The target is a PqqD family protein from Clostridium, possibly a single domain of it: MNLCVNESIIWYQNDDEIIITGIDDEKLFKLNPISSEIFTLIIADDNYDTIIDKLCLKYGKNNKDIIINDVNEFIDDMKLLKVFKE

The starting design is a 92-residue minibinder: NLSFSEEIRRRGGKYFEEFLNFRKLKEEKREFIRKVLRALKEAHKRYGRNATLPEEELDRYEREAREKLKEDPEILENFLEFLEILRKINRQ

The predicted pose of the binder on its target:
């Protein structure tokens, strides 16, 4: 998966959550634990199929469709917020 | 362990929250927040990923935040939580 984080983006890990800033000088975002796990997998250069497989292993293969939808929606949201490059 | 969908439903279906957004605040308060976030951006440029601010600077920003954001308690609480995260990183 060829996703890149925008160069201006700064993030900090706090326990199981991530705080993101650097989009502009007026906003901070907090990722919930699931989103933080997805973000961490993406920035580790895991490909999309590997990310889905890891989440299925942890959360159950019977949740695969939900996991795919949530990962895709998260990616779209991060692109819209300019955290990820288009 | 909670299931993936149970975690999402518990948080209202959002993967993230806008933890701090000052767009509707008075300009003086917005200027303060911009000052802090710009200082952090500059530290990131110089020292790389996970760069923070010196404790003395965090102390000054906390005092200033408690004065300038006192009328906005939810924003103040979130901002103080953010500063505490930076302090934790400093102590690592």
């Amino acid at each position: 998966m060829n996703l890149c984080v925008n160069e201006s983006i700064i993030w900090y890990q706090n326990d199981d959550e991530i705080i993101i800033t650097g989009i502009d000088d007026e906003k901070l975002f907090k990722l919930n634990p699931i989103s933080s796990e997805i973000f961490t997998l993406i920035i580790a250069d895991d490909n999309y199929d590997t990310i889905i497989d890891k989440l299925c292993l942890k959360y159950g293969k019977n949740n695969k469709d939900i996991i795919i939808n949530d990962v895709n929606e998260f990616i779209d949201d991060m692109k819209l917020l300019k955290v990820f490059k288009e | 362990n909670l299931s993936f969908s149970e975690e999402i439903r518990r948080r209202g279906g959002k993967y993230f929250e806008e933890f701090l957004n000052f767009r509707k605040l008075k300009e003086e308060k917005r200027e303060f927040i911009r000052k802090v976030l710009r200082a952090l951006k500059e530290a990131h440029k110089r020292y790389g990923r996970n760069a923070t601010l010196p404790e003395e600077e965090l102390d000054r920003y906390e005092r200033e935040a408690r004065e300038k954001l006192k009328e906005d308690p939810e924003i103040l609480e979130n901002f103080l939580e953010f500063l505490e995260i930076l302090r934790k990183i400093n102590r690592q």

The site centres on a target strand running from Lys27 to Leu31. Around it lie neighbouring strands bearing Ile10, Tyr12 and Ile19, an acidic loop from Asp24 to Glu26, and a helix bearing Asp70, Glu73, Phe74, Asp77, Met78 and Leu81. The binder lays its own strand, residues 16 to 21, alongside the central one, and its helices add further contacts.

All structures and outcomes here come from computation, and none has been measured. Each trial is compared with the reference, the best design so far. Substitutions are always in the binder, and target residues are identified as such.

The first trial changes Arg30 to Lys, and predicted affinity is essentially unchanged. Arg30, in the second helix, forms a salt bridge with target Glu26, whereas lysine keeps the charge but finds no steady partner. That bridge appears dispensable, and the starting design remains the reference.

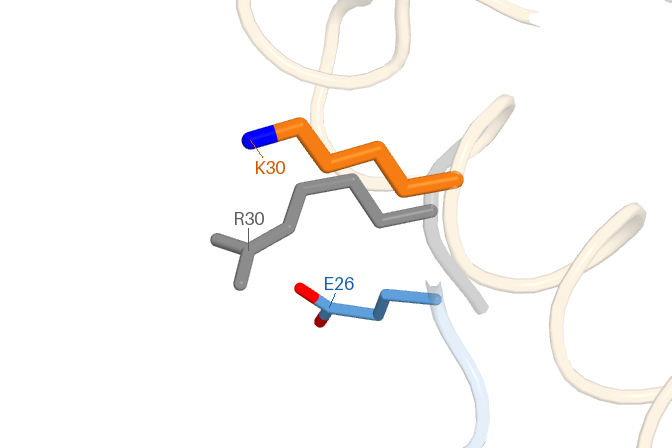
Arg30 to Lys near target Glu26, with the old side chain in gray, the new one in orange and target residues in blue. These views use one predicted model apiece and draw its polar contacts as dashes; the text counts only contacts that most of the models share.

Trial 2 changes Leu20 to Phe, and the design is predicted to bind better. Both strand residues pack against target Leu28 and share a backbone hydrogen bond with it. The differences lie nearby: Phe22 gains packing on target Asp25 and Lys27, and Arg34 bonds to the backbone of target Asp25, while the salt bridges of Arg30 and Arg38 disappear. The gain may reflect this resettling around the acidic loop. The Phe20 design becomes the reference.

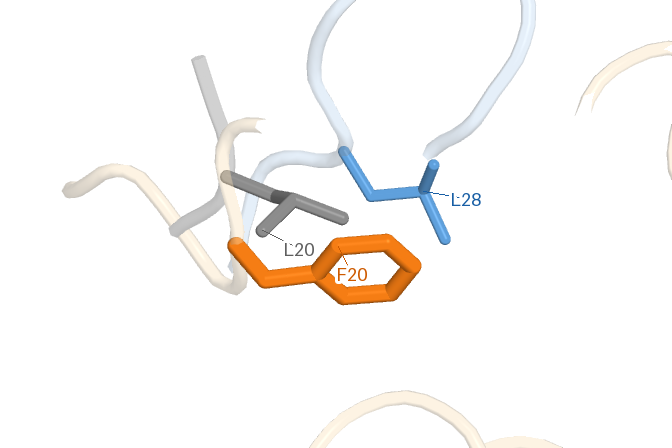
Leu20 to Phe beside target Leu28.

Trial 3 combines Glu18 to Arg with Asn21 to Ser and comes out behind in the prediction. Glu18 lies against target Lys27 and Phe29, but arginine makes only a backbone bond to target Lys30. Serine gives up most of the packing of Asn21 on target Lys27, and Phe19 loses its backbone bond to target Leu28. A positive charge may sit poorly among these lysines, though either substitution could be responsible.

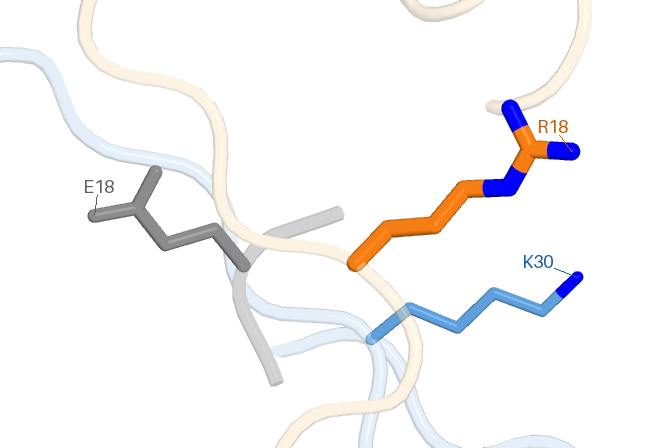
Glu18 to Arg near target Lys30, with the old binder laid onto the new pose.

In trial 4, Arg23 to Ser leaves the prediction about level. This loop residue loses its salt bridge to target Glu26 but still rests against it. Arg30 takes up a bridge to the same glutamate, which may compensate. The reference keeps Arg23.

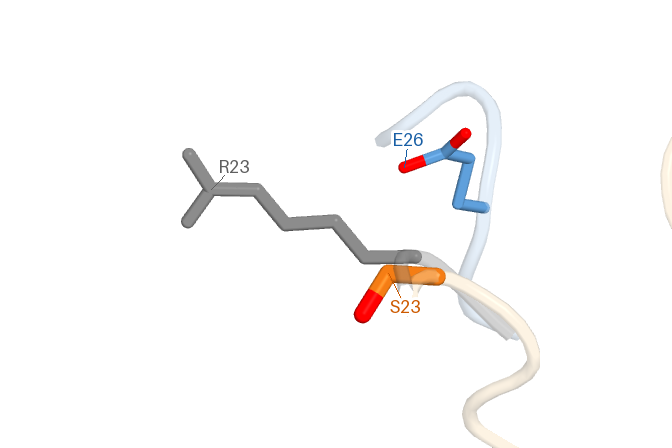
Arg23 to Ser beside target Glu26.

With Ile8 to Leu and Thr52 to Ser in trial 5, predicted affinity decreases. Neither residue at position 8, in the first helix, touches the target steadily, and loop residue Thr52 only grazes target Tyr12, so direct contacts explain little. Neighbouring Ala51 does lose its backbone hydrogen bond to target Tyr12, which suggests a disturbed loop.

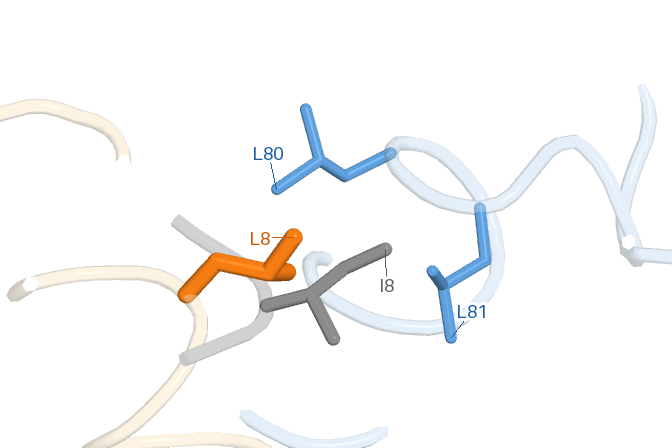
Ile8 to Leu, shown with target Leu80 and Leu81.

Trial 6 pairs Glu17 to Arg with Arg34 to Tyr, and predicted binding hardly moves. Position 17 keeps its backbone bond to target Lys30, but a salt bridge turns into a meeting of like charges. Binder Glu81 now bridges to that lysine, perhaps offsetting the loss. Tyr34 trades a hydrogen bond for packing on target Asp25 and Glu26. Neither substitution is kept.

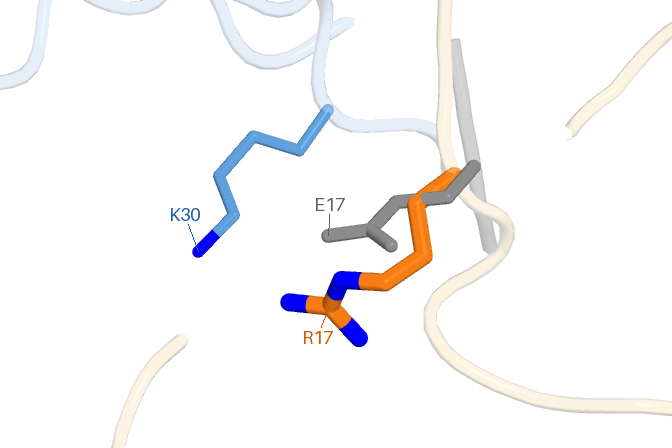
Glu17 to Arg beside target Lys30.

Ile8 to Gly and Phe19 to His, together in trial 7, are predicted to bind worse. Phe19, in the middle of the strand, packs on target Ile19, Leu28 and Phe29. The smaller, more polar histidine keeps target Leu28 and touches Lys30 but leaves the other two. Lost hydrophobic packing is a plausible cause, although glycine could also destabilize the first helix.

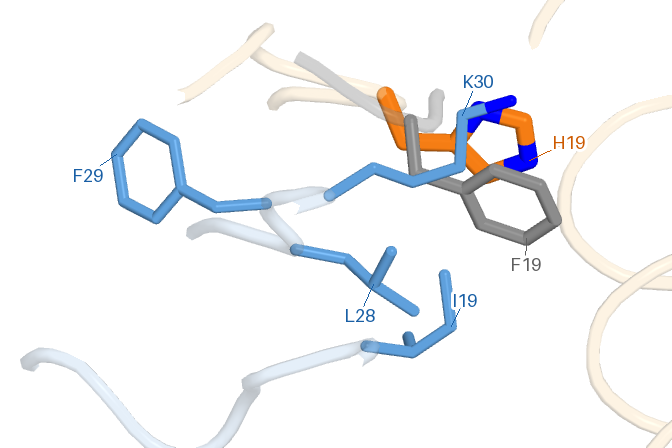
Phe19 to His among target Ile19, Leu28, Phe29 and Lys30.

Trial 8 changes Lys14 to Met, with no appreciable effect on predicted affinity. In the loop before the strand, Lys14 makes a backbone hydrogen bond to target Asn32 and a salt bridge to target Glu73. Methionine merely brushes target Asn32, so these interactions seem to add little. Lys14 stays.

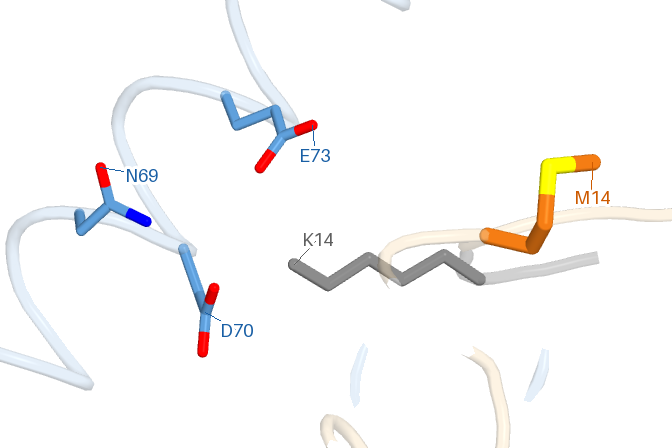
Lys14 to Met near target Asn69, Asp70 and Glu73.

In trial 9, Phe4 to Leu with Glu18 to Asp comes out behind in the prediction. Leu4, in the first helix, reaches target Tyr59, where Phe4 has no steady contact in the reference. The shorter Asp18 keeps target Phe29 but no longer reaches Lys27, and Phe20 loses its backbone bond to target Leu28. As in trial 3, replacing Glu18 accompanies looser strand pairing, but again a second substitution clouds the cause.

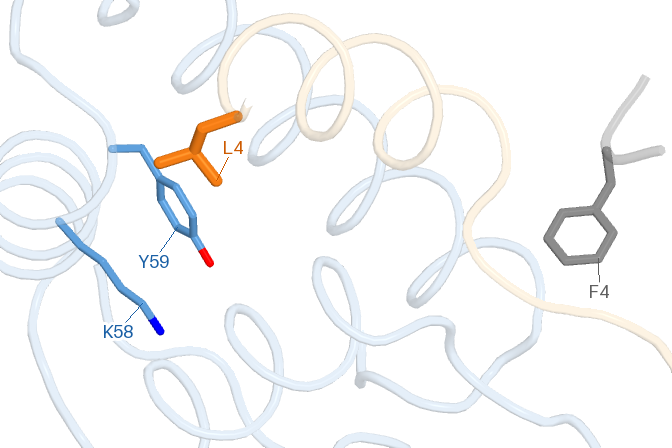
Phe4 to Leu near target Lys58 and Tyr59, with the old binder laid onto the new pose.

Trial 10 changes Phe19 to Leu alone, and predicted affinity decreases. Leucine keeps the backbone bond and the packing on target Leu28 and Phe29, but loses target Ile19. It also touches target Lys30, from which Glu17 loses its salt bridge. Histidine misses target Ile19 too, so the position probably needs the reach of phenylalanine as well as its hydrophobicity.

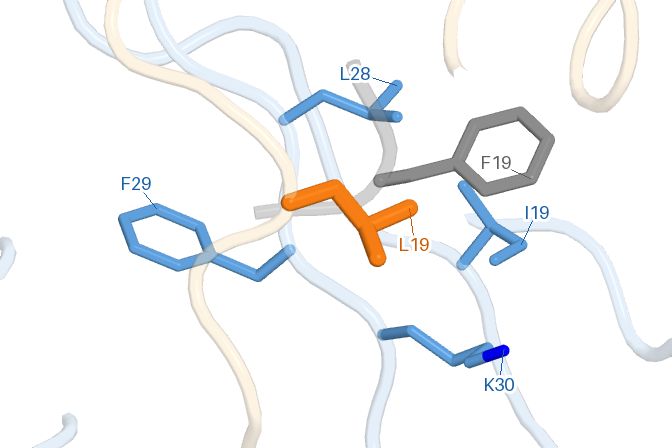
Phe19 to Leu among target Ile19, Leu28, Phe29 and Lys30.

Trial 11, Lys14 to Leu with Lys88 to Asn, is predicted to bind worse. Leu14 sheds the same interactions as Met14, and neighbouring Tyr15 loses a hydrogen bond to target Glu73. In the fourth helix, Lys88 bonds to target Asn14 and bridges to target Asp15, while the short, neutral asparagine does neither. Since methionine is tolerated at 14, suspicion leans toward Asn88, though it is not tested alone.

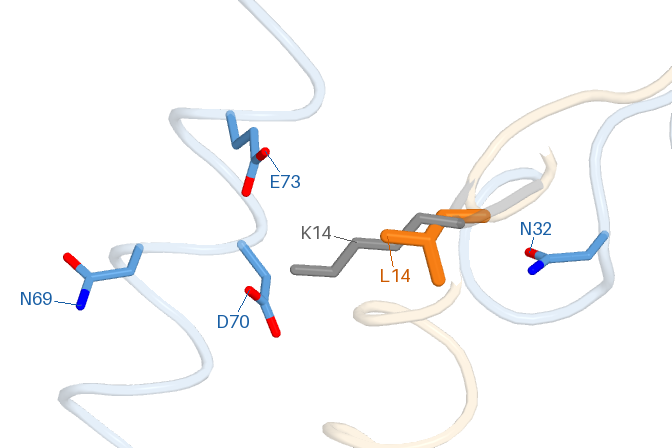
Lys14 to Leu near target Asn32, Asn69, Asp70 and Glu73.

Trial 12 makes Phe16 to His and Phe82 to Leu, and the result is level with the reference in the prediction. Phe16 sits between the target's strand and helix, against Phe29, Leu31, Asp77, Met78 and Leu81. Histidine keeps target Phe29 and Leu81 and hydrogen bonds to Asp77. Leu82, in the fourth helix, largely withdraws from target Tyr12, Ile19 and Leu28. New polar contacts, including a bridge from Glu18 to target Lys27, may balance the lost packing. The pair is not retained.

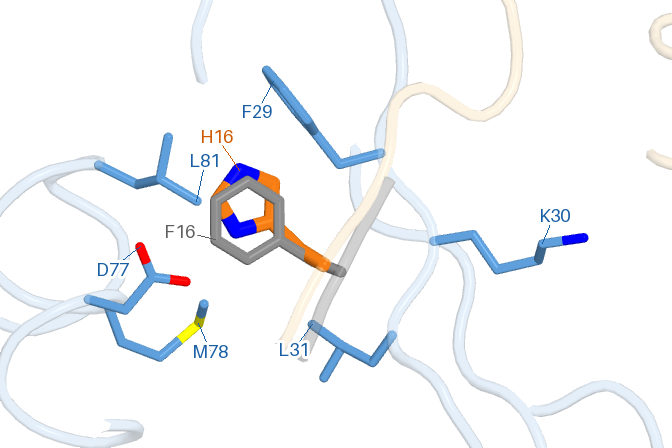
Phe16 to His among target Phe29, Leu31, Asp77, Met78 and Leu81.

With Lys14 to Ile in trial 13, predicted affinity holds steady. The backbone bond to target Asn32 survives and the bridge to target Glu73 goes, further evidence that this charge is optional. The reference is unchanged.

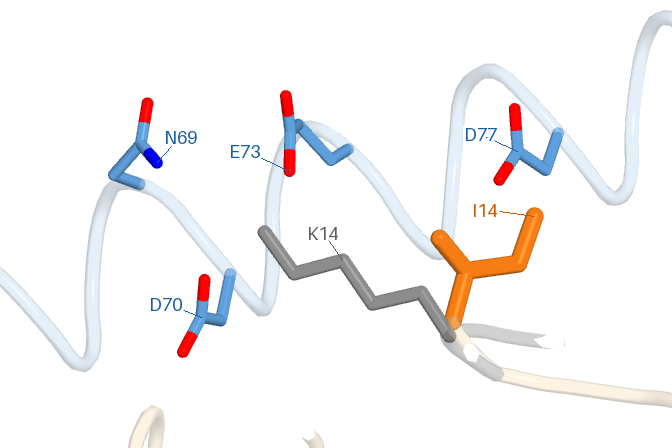
Lys14 to Ile near target Asn69, Asp70, Glu73 and Asp77.

Trial 14 joins Ala51 to Pro with Phe82 to Tyr and is predicted to bind far worse. Pro51 keeps the backbone bond to target Tyr12, and Tyr82 packs on target Tyr12, Ile19 and Leu28 just as phenylalanine does. Phe22 and Arg34 lose contacts around target Asp25, but the contacts do not explain so large a drop. Proline restricts backbone geometry and might strain its loop.

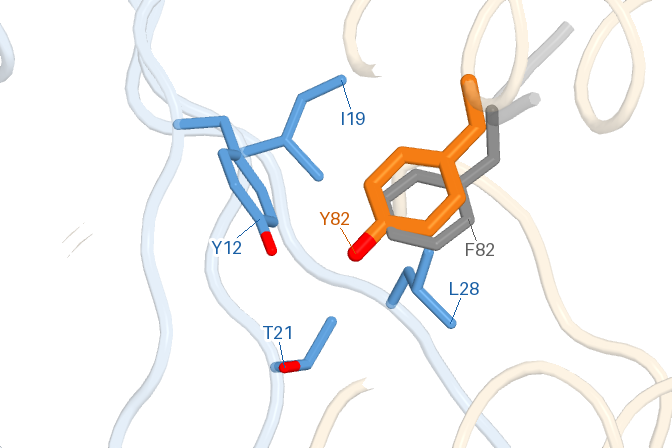
Phe82 to Tyr against target Tyr12, Ile19, Thr21 and Leu28.

Trial 15 joins Phe16 to Ile with Phe82 to Tyr and comes out ahead in the prediction. Ile16 keeps target Phe29, Leu31, Met78 and Leu81, and exchanges the charged Asp77 for Phe74. Its contacts are thus wholly nonpolar, and its branched side chain suits a strand. Tyr82 preserves the aromatic packing, and Lys41 gains a bridge to target Asp25. Neither substitution can be credited alone, but the presence of Tyr82 here points to Pro51 as the likelier problem in trial 14. Both enter the reference.

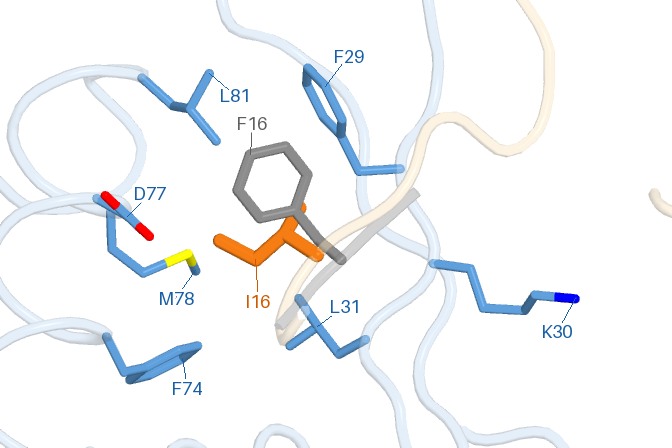
Phe16 to Ile among target Phe29, Leu31, Phe74, Asp77, Met78 and Leu81.

Trial 16 applies Arg23 to Ser to this new reference, and predicted binding stays much the same. Serine still rests on target Glu26 and removes a positive charge from beside target Lys27, while Phe22 loses its contact with that lysine. The position seems tolerant in both backgrounds, and Arg23 is kept.

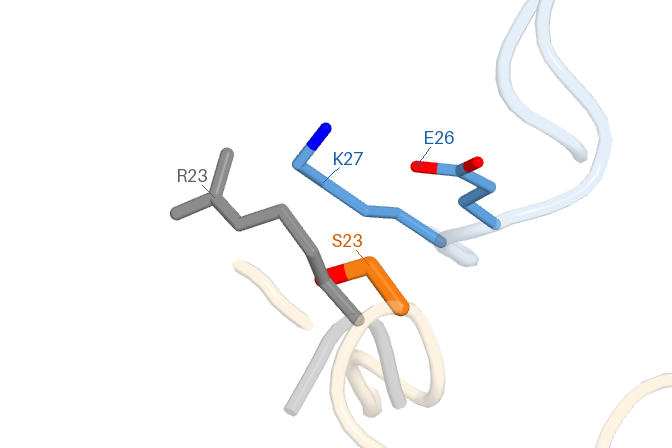
Arg23 to Ser beside target Glu26 and Lys27.

In trial 17, Phe20 to Leu, predicted affinity increases. The packing and backbone bond with target Leu28 persist. Glu18 gains packing and a salt bridge with target Lys27, and Arg30 bridges to target Glu26, while Ile16 leaves target Phe74 and Phe22 leaves target Asp25 and Lys27. This reverses trial 2, so neither side chain is inherently superior. The preference may depend on Ile16 and Tyr82, or partly reflect variability in the prediction. Leu20 is carried forward.

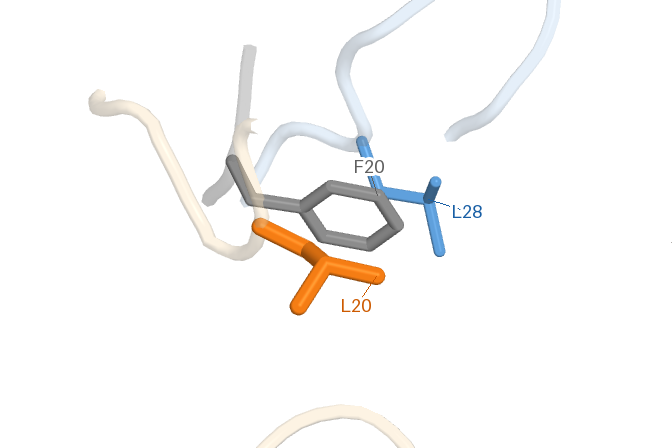
Phe20 to Leu beside target Leu28.

This design is the best overall. It differs from the start only by Phe16 to Ile and Phe82 to Tyr, yet is predicted to bind far better, with a confidently modelled interface.

Its sequence is: NLSFSEEIRRRGGKYIEEFLNFRKLKEEKREFIRKVLRALKEAHKRYGRNATLPEEELDRYEREAREKLKEDPEILENFLEYLEILRKINRQ

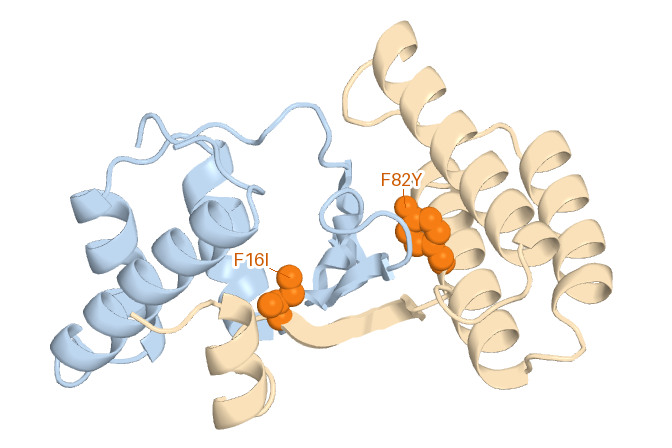
The whole final complex, with the target in pale blue, the binder in pale orange and the side chains that differ from the start as orange spheres.

For this target, the predictions favor a binder strand paired through its backbone with target Leu28 and Lys30. Position 19 prefers phenylalanine, which reaches target Ile19. Isoleucine at 16, facing target Phe29, Leu31, Met78 and Leu81, does well in combination with tyrosine at 82, which covers target Tyr12, Ile19 and Leu28. Position 20 accepts leucine or phenylalanine, with leucine favored in that combination. Glutamates at 17 and 18 complement target Lys30 and Lys27, with more support for keeping Glu18. Tyr15 lies against the target helix and Ile85, Leu86 and Ile89 against the sheet, although none of these is varied.

The positive charges at 14, 23 and 30 appear individually negotiable. The predictions argue against smaller side chains at 19 and, less directly because the substitutions come in pairs, against proline at 51, replacing Glu18, or removing Lys88.